User: What is the target?

Model: It is a DUF1797 family protein from Limosilactobacillus reuteri, possibly just one domain of it. The binder is an antibody Fv.

User: Here is the target: MTEAELVVIIIRLIAMQNDDSRDRQKLTFEKFGIPLCYVTYIHSMEEFIFVRYRPYERFRFDDIDLVAIEVF
And the starting Fv: VH: EVKLVESGGGLVQPGGSLRLSCATSGFTFINHYMAWVRQPPGKALEWLAFIRNKAQGGTTDYSASVKGRFTISRDNSQSILYLQMNTLRAEDSATYYCARLNNKTGHIAYWGQGTLVTVSA VL: QVLMTQTPLSLPVSLGDQASISCRSSQSLLNDKGDNKLEWYLQKPGQSPKLLIYKASIRVSGVPDRFSGSGSGTDFTLKISRVEAEDLGVYYCFQSFKLPFTFGGGTKLEIK

Backbone model:
């Protein structure tokens, strides 16, 4: 179950990286319908931006695995 | 935050040598292609060289203007990019920029602030 | 090597004008994937260059939508629909298709 959740997160992040229709792609992660965080991918800079709502935190990553861990 | 900080510029005589450094932070250096670009005062930008990431073997390519005189290299353990410049000429006088490339497209995503090299008798 | 020719060399404008900058390459920049390997950079006075547009037409996140890139193959255009003071500086096209990569000669956007 926990490993399956992480795999789903990674698959969704990979889909963001593969969607180059725009420079900026955003994906919101929820639990029980409540938004907990979002991830933005910037194709031009090859960077993820992670934002957690509670407590407010904002991080930059260039590694998909690190982003997936923060989302998990 | 991505940072590229060039150093090592200065005044040098024709025929001399100089080594530029680019200290990097805020990204996984070993995964990225890196480049040097220069700009003579009041003139256009000129792409000089790049060096591939570790996964691609750290191989290099150069512009014709510097091939054989300049050597791009990287220290992946310290996250530092270098440019060794030998047999300097007056036309090598420029601001030298460190650059991080987008691995997929090859465009320059990030630029340093530049370091000035002046080659004068 | 691929020659990149920009016109004009200088483009004087009044604030609020439309500006148009041309870039022509000596070879096609269209790769096998159908992407044009052409970029636009802006260098403001005293600053390092900054990427505005890549693949000829894709704006970098945070670049105002008054900037647009167009063209394919060998002929490319950067347009600014309403020039603002922060847009002043030197614009460079750059090809990232064939080594060695090359810049255009630059176009200075300046106030009349």
């Amino acid at each position: 179950m926990t490993e399956a959740e992480l795999v789903v997160i990674i698959i969704r992040l990979i889909a963001m990286q593969n969607d180059d229709s725009r420079d900026r792609q955003k994906l919101t992660f929820e639990k029980f319908g409540i938004p907990l965080c979002y991830v933005t991918y910037i194709h031009s800079m090859e960077e993820f931006i992670f934002v957690r709502y509670r407590p407010y935190e904002r991080f930059r990553f260039d590694d998909i695995d690190l982003v997936a861990i923060e989302v998990f | 935050e991505v940072k590229l900080v060039e150093s090592g510029g200065g005044l040098v005589q024709p025929g001399g040598s100089l080594r530029l450094s680019c200290a990097t932070s805020g990204f996984t250096f070993i995964n990225h292609y890196m480049a040097w670009v220069r700009q003579p005062p009041g003139k256009a930008l000129e792409w000089l060289a790049f060096i591939r990431n570790k996964a691609q073997g750290g191989t290099t390519d150069y512009s014709a203007s510097v091939k054989g005189r300049f050597t791009i290299s990287r220290d992946n353990s310290q996250s530092i990019l270098y440019l060794q410049m030998n047999t300097l000429r007056a036309e090598d006088s420029a601001t030298y920029y460190c650059a991080r490339l987008n691995n997929k497209t090859g465009h320059i995503a990030y630029w340093g602030q530049g370091t000035l090299v002046t080659v004068s008798a | 090597q691929v020659l990149m020719t920009q016109t004009p060399l200088s483009l004087p404008v009044s604030l609020g004008d439309q500006a148009s900058i041309s870039c022509r390459s000596s070879q096609s920049l269209l790769n096998d994937k159908g992407d044009n390997k052409l970029e636009w950079y802006l260098q403001k006075p005293g600053q390092s260059p900054k990427l505005l547009i890549y693949k000829a037409s894709i704006r970098v996140s945070g670049v105002p939508d008054r900037f647009s890139g167009s063209g394919s193959g060998t002929d490319f255009t950067l347009k600014i629909s309403r020039v603002e003071a922060e847009d002043l500086g030197v614009y460079y096209c750059f090809q990232s298709f064939k080594l060695p990569f090359t810049f255009g000669g630059g176009t200075k956007l300046e106030i009349k």
Where is the site?

Model: It is a largely acidic surface spanning target D20 to R24, I42 to E47, R60 and D62. Numbering is sequential along each chain, and I mark antibody residues heavy or light. All structures and outcomes here are model predictions, untested by experiment.

User: Does heavy L101→I/light I58→E make the binder stickier?

Model: No, it is predicted to be far less sticky, with no reliable pose. Heavy L101 only grazes target E46, while light I58 rests against target D23. Glutamate there may repel the aspartate, though the mutations aren't separated.

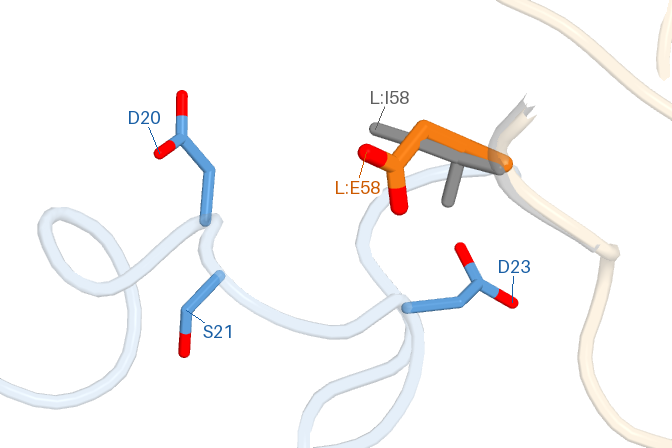
Light I58→E overlaid on the parent's pose near target D20, S21 and D23, with the old side chain gray, the new orange and the target blue. Here and below, any dashes link polar atoms that lie close in one sampled model; a bond that most other predictions lack is treated as absent in the text.

User: If we swap in heavy Y33→H/light I58→M, does it hold on any differently?

Model: Yes, it is predicted to hold on better, and this mutant becomes the parent sequence. In CDR-L2, light 58 shifts from target D23 to R22, which flexible methionine may reach more easily. Heavy 33 makes no lasting contact either way, but could contribute indirectly.

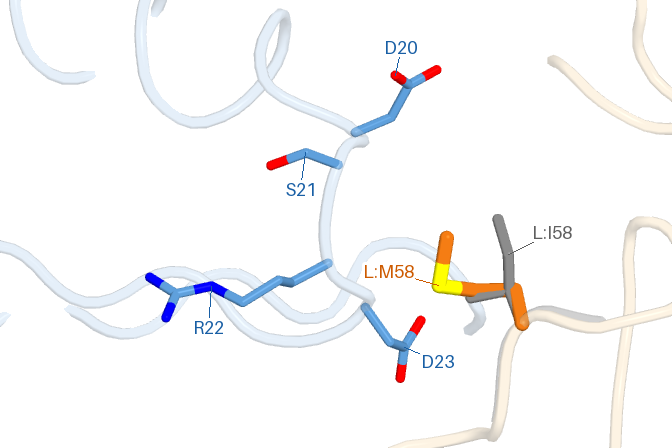
Light I58→M with target D20, S21, R22 and D23.

User: Say we engineer in heavy K104→H/heavy Y110→R. Gain, loss or no real change?

Model: No real change is predicted, so the parent stays. In CDR-H3, heavy 104 trades a hydrogen bond to target Q17's backbone for one to E46. Heavy R110 and R100 form salt bridges with target E47, but R110 gives up tyrosine's M45 contacts and approaches positive target R60. These effects may cancel.

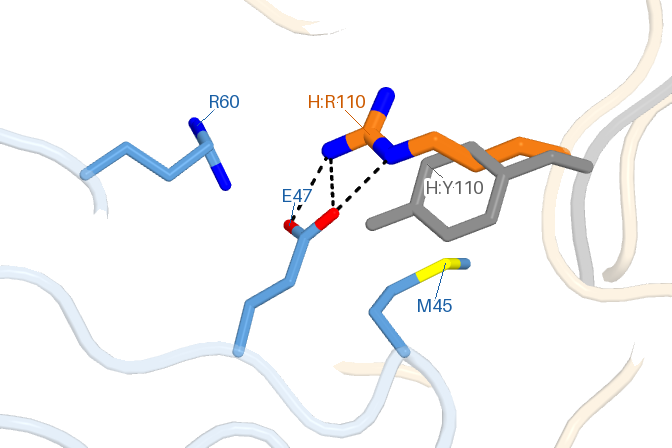
Heavy Y110→R with target M45, E47 and R60.

User: Does heavy A109→L/light R59→K make it stickier?

Model: No, far less sticky in the model, which finds no convincing pose. Heavy A109 sits against target M45, where leucine may be too bulky. Light R59 only brushes target D23, though its mutation could also matter.

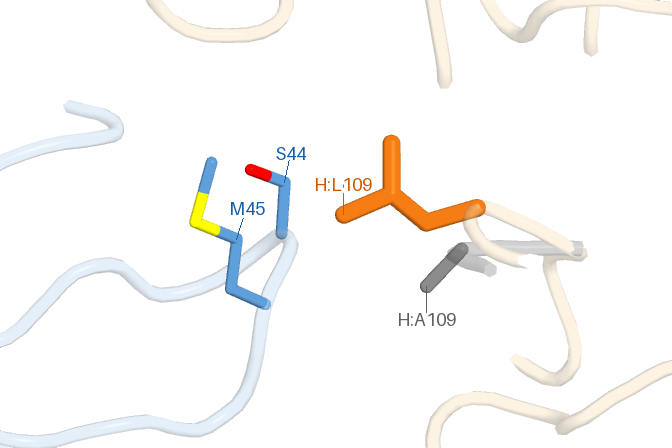
Heavy A109→L with target S44 and M45.

User: With heavy Y110→I/light Y54→R, is the hold different?

Model: Yes, the predicted hold weakens. Framework residue light Y54 hydrogen-bonds to target D23 and lies against D23 and S44; arginine keeps S44 and forms salt bridges with D20 and D23. Heavy I110 still touches target M45 but loses tyrosine's hydrogen bonds to M45 and E47, and heavy A109 leaves M45. The new charge pairs apparently don't compensate.

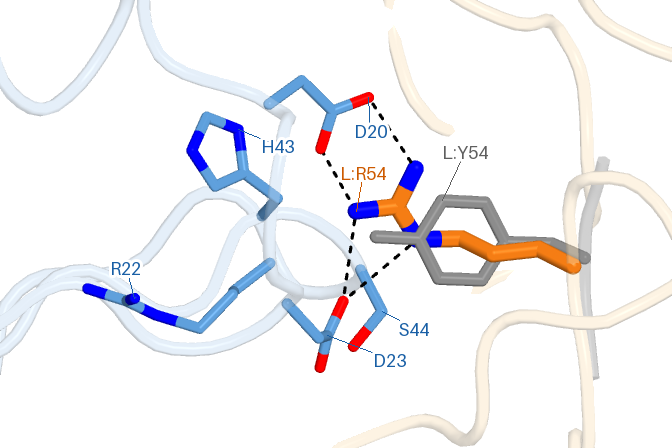
Light Y54→R with target D20, D23 and S44.

User: Heavy H32→R/light S61→D: gain, loss or neither?

Model: A predicted gain, giving a new parent sequence. In CDR-H1, heavy 32 swaps a hydrogen bond to target D62 for a salt bridge and backbone hydrogen bond with E46. Light D61 keeps its backbone bond to target D23, adds a salt bridge with R24 and touches I42. Heavy R100 also pairs with target E47. Both mutations complement nearby charges, so either could be responsible.

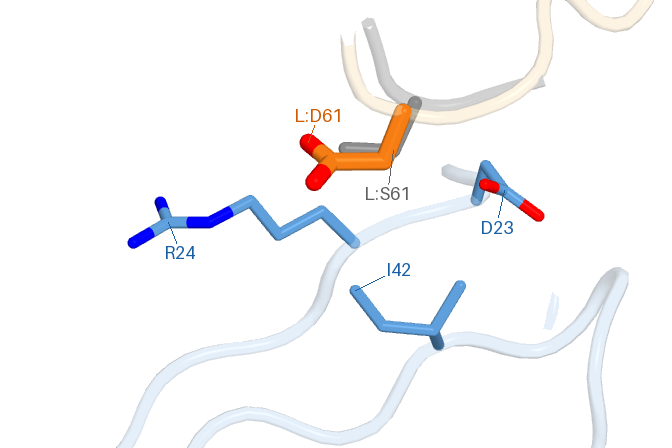
Light S61→D with target D23, R24 and I42.

User: Is heavy T28→I/light Y54→E stickier?

Model: No, it is computed to be much less sticky, without a dependable pose. Isoleucine lacks the hydroxyl heavy T28 offers target D62, and glutamate replaces the light Y54 ring with negative charge beside target D23. Both plausibly hurt.

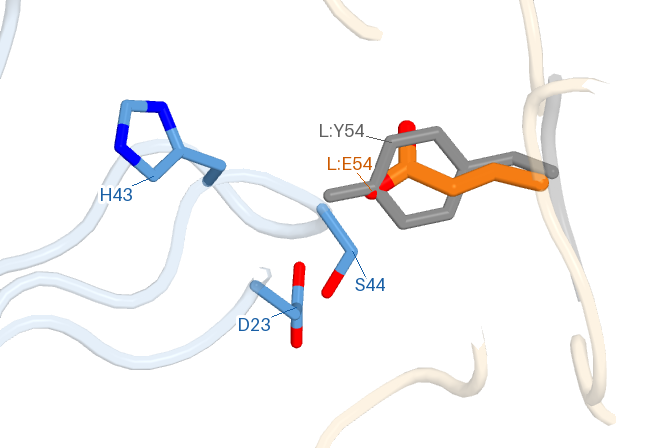
Light Y54→E overlaid on the parent's pose, with target D23, H43 and S44.

User: Does heavy N102→Q/light V60→D change the hold?

Model: Yes, it loses much of its predicted hold. Heavy N102 hydrogen-bonds to the backbone of target H43 and S44; the longer glutamine bonds to E46 instead. Light 60 exchanges packing against target S44 for a hydrogen bond, but brings negative charge near D23, which is probably costly.

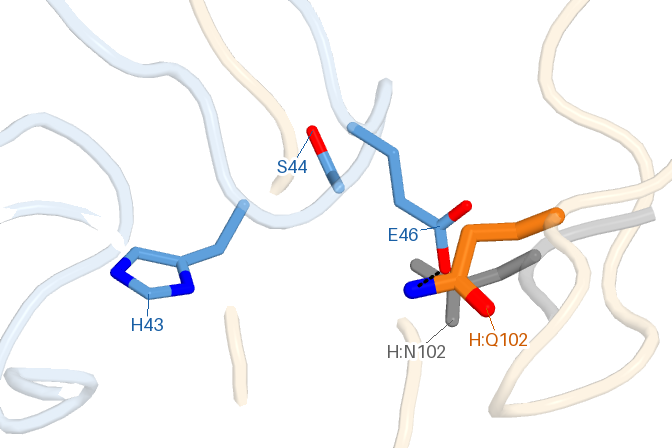
Heavy N102→Q with target H43, S44 and E46.

User: Would heavy R32→N/light D61→P be a gain or a loss?

Model: A predicted loss. Heavy N32 hardly reaches target E46. Light P61 retains only target I42, losing the R24 salt bridge and, with no backbone NH, the bond to D23. Heavy R100 also releases target E47. This supports the value of these charge pairs without ranking them.

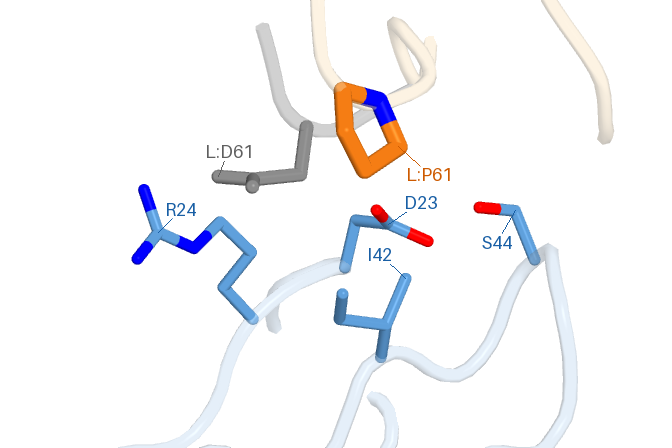
Light D61→P with target D23, R24, I42 and S44.

User: Does heavy K104→R/light Y54→G add stickiness?

Model: No, the prediction is far less sticky. Heavy R104 keeps the backbone bond to target E46 and adds a bond to Q17's backbone, but light G54 loses touch with target D23 and S44. Removing the ring seems the likelier cause.

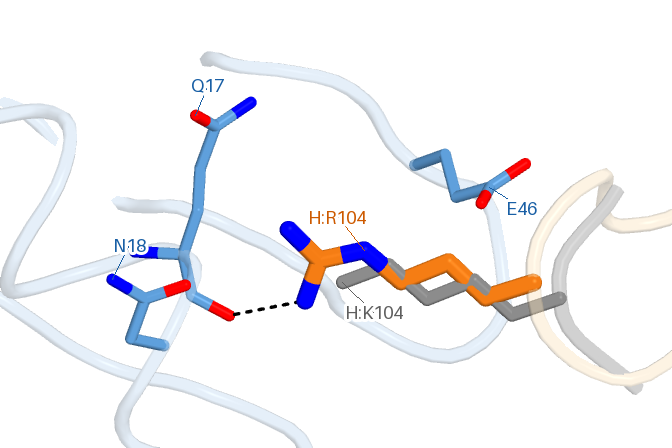
Heavy K104→R with target Q17, N18 and E46.

User: Does heavy K104→Y/heavy H107→M hold on differently?

Model: Yes, the modelled hold is weaker. Heavy 104 still bonds to target E46 through its backbone. Heavy M107 stays against target S44 but lacks histidine's hydrogen bond to that residue's backbone, suggesting packing alone is insufficient there.

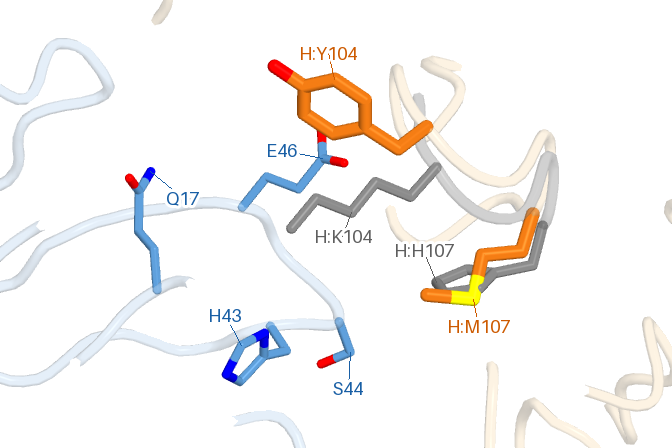
Heavy K104→Y/heavy H107→M with target Q17, H43, S44 and E46.

User: And light Y54→E/light V60→I: gain, loss or no change?

Model: A large predicted loss, with no trustworthy pose. Both parent residues lie against target S44. Glutamate again probably repels target D23, so this says little about isoleucine alone.

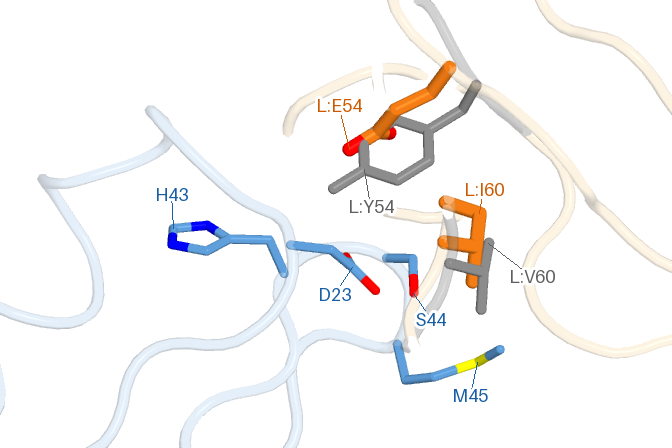
Light Y54→E/light V60→I with target D23, H43, S44 and M45.

User: Does heavy N102→H/heavy G106→Y make it stickier?

Model: Yes, it is predicted to be stickier and becomes the parent sequence. Heavy H102 keeps the bond to target H43's backbone and the E46 contact, while packing against S44 instead of hydrogen-bonding to it. Heavy R32 gains a salt bridge with target D62, although heavy K104 loses its E46 bond. Heavy 106 has no persistent contact before or after, so contacts can't explain any part it plays.

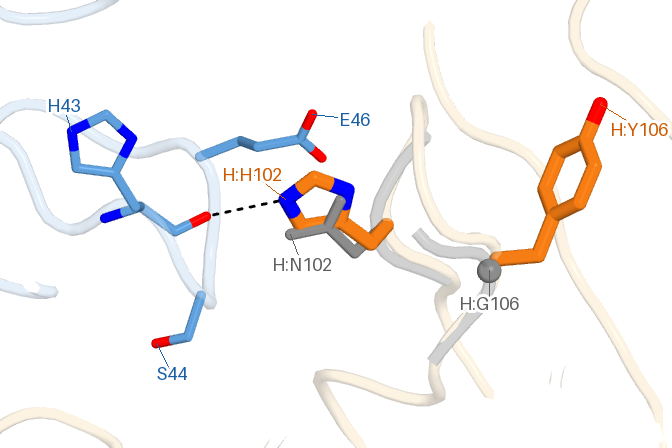
Heavy N102→H/heavy G106→Y with target H43, S44 and E46.

User: If we swap in light Y54→H/light V60→A, does the hold change?

Model: Yes, the predicted hold drops sharply. Light H54 still bonds to target D23 and touches S44, but no longer packs against D23, and light A60 scarcely reaches S44. Heavy R32 also loses target D62. The smaller side chains probably loosen the fit.

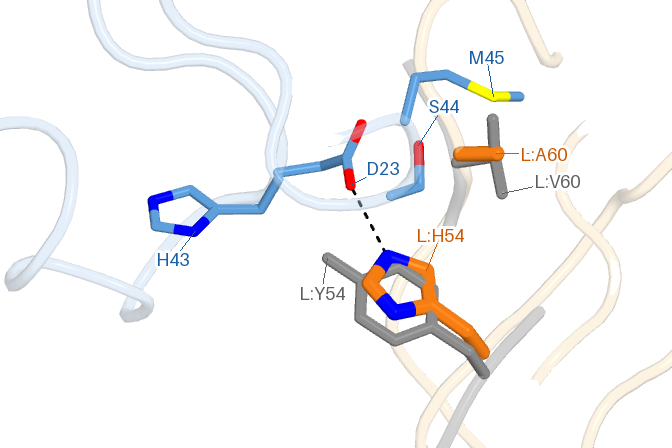
Light Y54→H/light V60→A with target D23, H43, S44 and M45.

User: Say we make heavy R32→Y/light V60→H. Gain, loss or no real change?

Model: A large predicted loss, and the pose becomes uncertain. Tyrosine cannot reproduce heavy R32's salt bridges with target E46 and D62, and histidine may fit poorly where light V60 meets target S44.

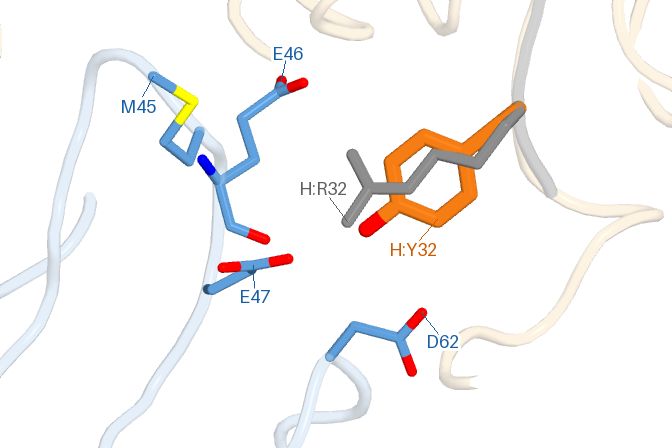
Heavy R32→Y overlaid on the parent's pose, with target M45, E46, E47 and D62.

User: Which design comes out best?

Model: The one carrying heavy H32→R/Y33→H/N102→H/G106→Y and light I58→M/S61→D. It is predicted to bind far better than the start, with moderate confidence in its interface.

Its sequence is: VH: EVKLVESGGGLVQPGGSLRLSCATSGFTFINRHMAWVRQPPGKALEWLAFIRNKAQGGTTDYSASVKGRFTISRDNSQSILYLQMNTLRAEDSATYYCARLHNKTYHIAYWGQGTLVTVSA VL: QVLMTQTPLSLPVSLGDQASISCRSSQSLLNDKGDNKLEWYLQKPGQSPKLLIYKASMRVDGVPDRFSGSGSGTDFTLKISRVEAEDLGVYYCFQSFKLPFTFGGGTKLEIK

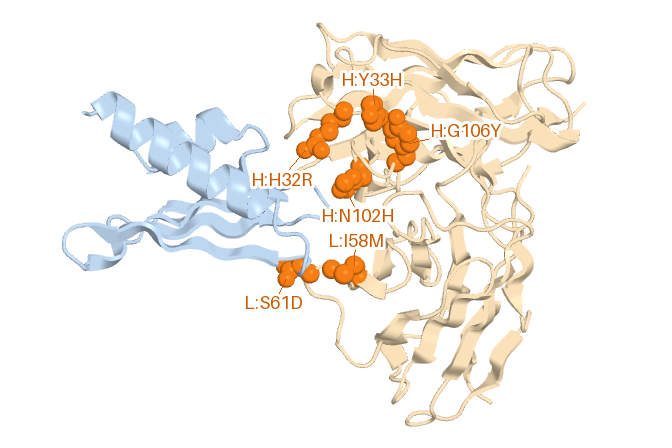
The final complex, with the target pale blue, the binder pale orange and side chains that differ from the start as orange spheres.

User: What does this target want from a binder?

Model: The predictions favor locally matched charges: arginines at heavy 32 and 100 for target E46, D62 and E47, lysine at light 55 for target D20, and aspartate at light 61 beside target R24. They favor histidines at heavy 102 and 107, which both pack and hydrogen-bond along the target's H43–S44 backbone, and threonine at heavy 28 for target D62.

For packing, they favor tyrosine at light 54 and valine at light 60 around target S44, methionine at light 58 against target R22, and a small heavy 109 beside heavy Y110 at target M45. Avoid acidic side chains facing target D23, bulk at heavy 109, and replacing light Y54 or V60, since every mutant doing so is predicted to bind worse. Because the mutations all come in pairs, these individual preferences remain inferences.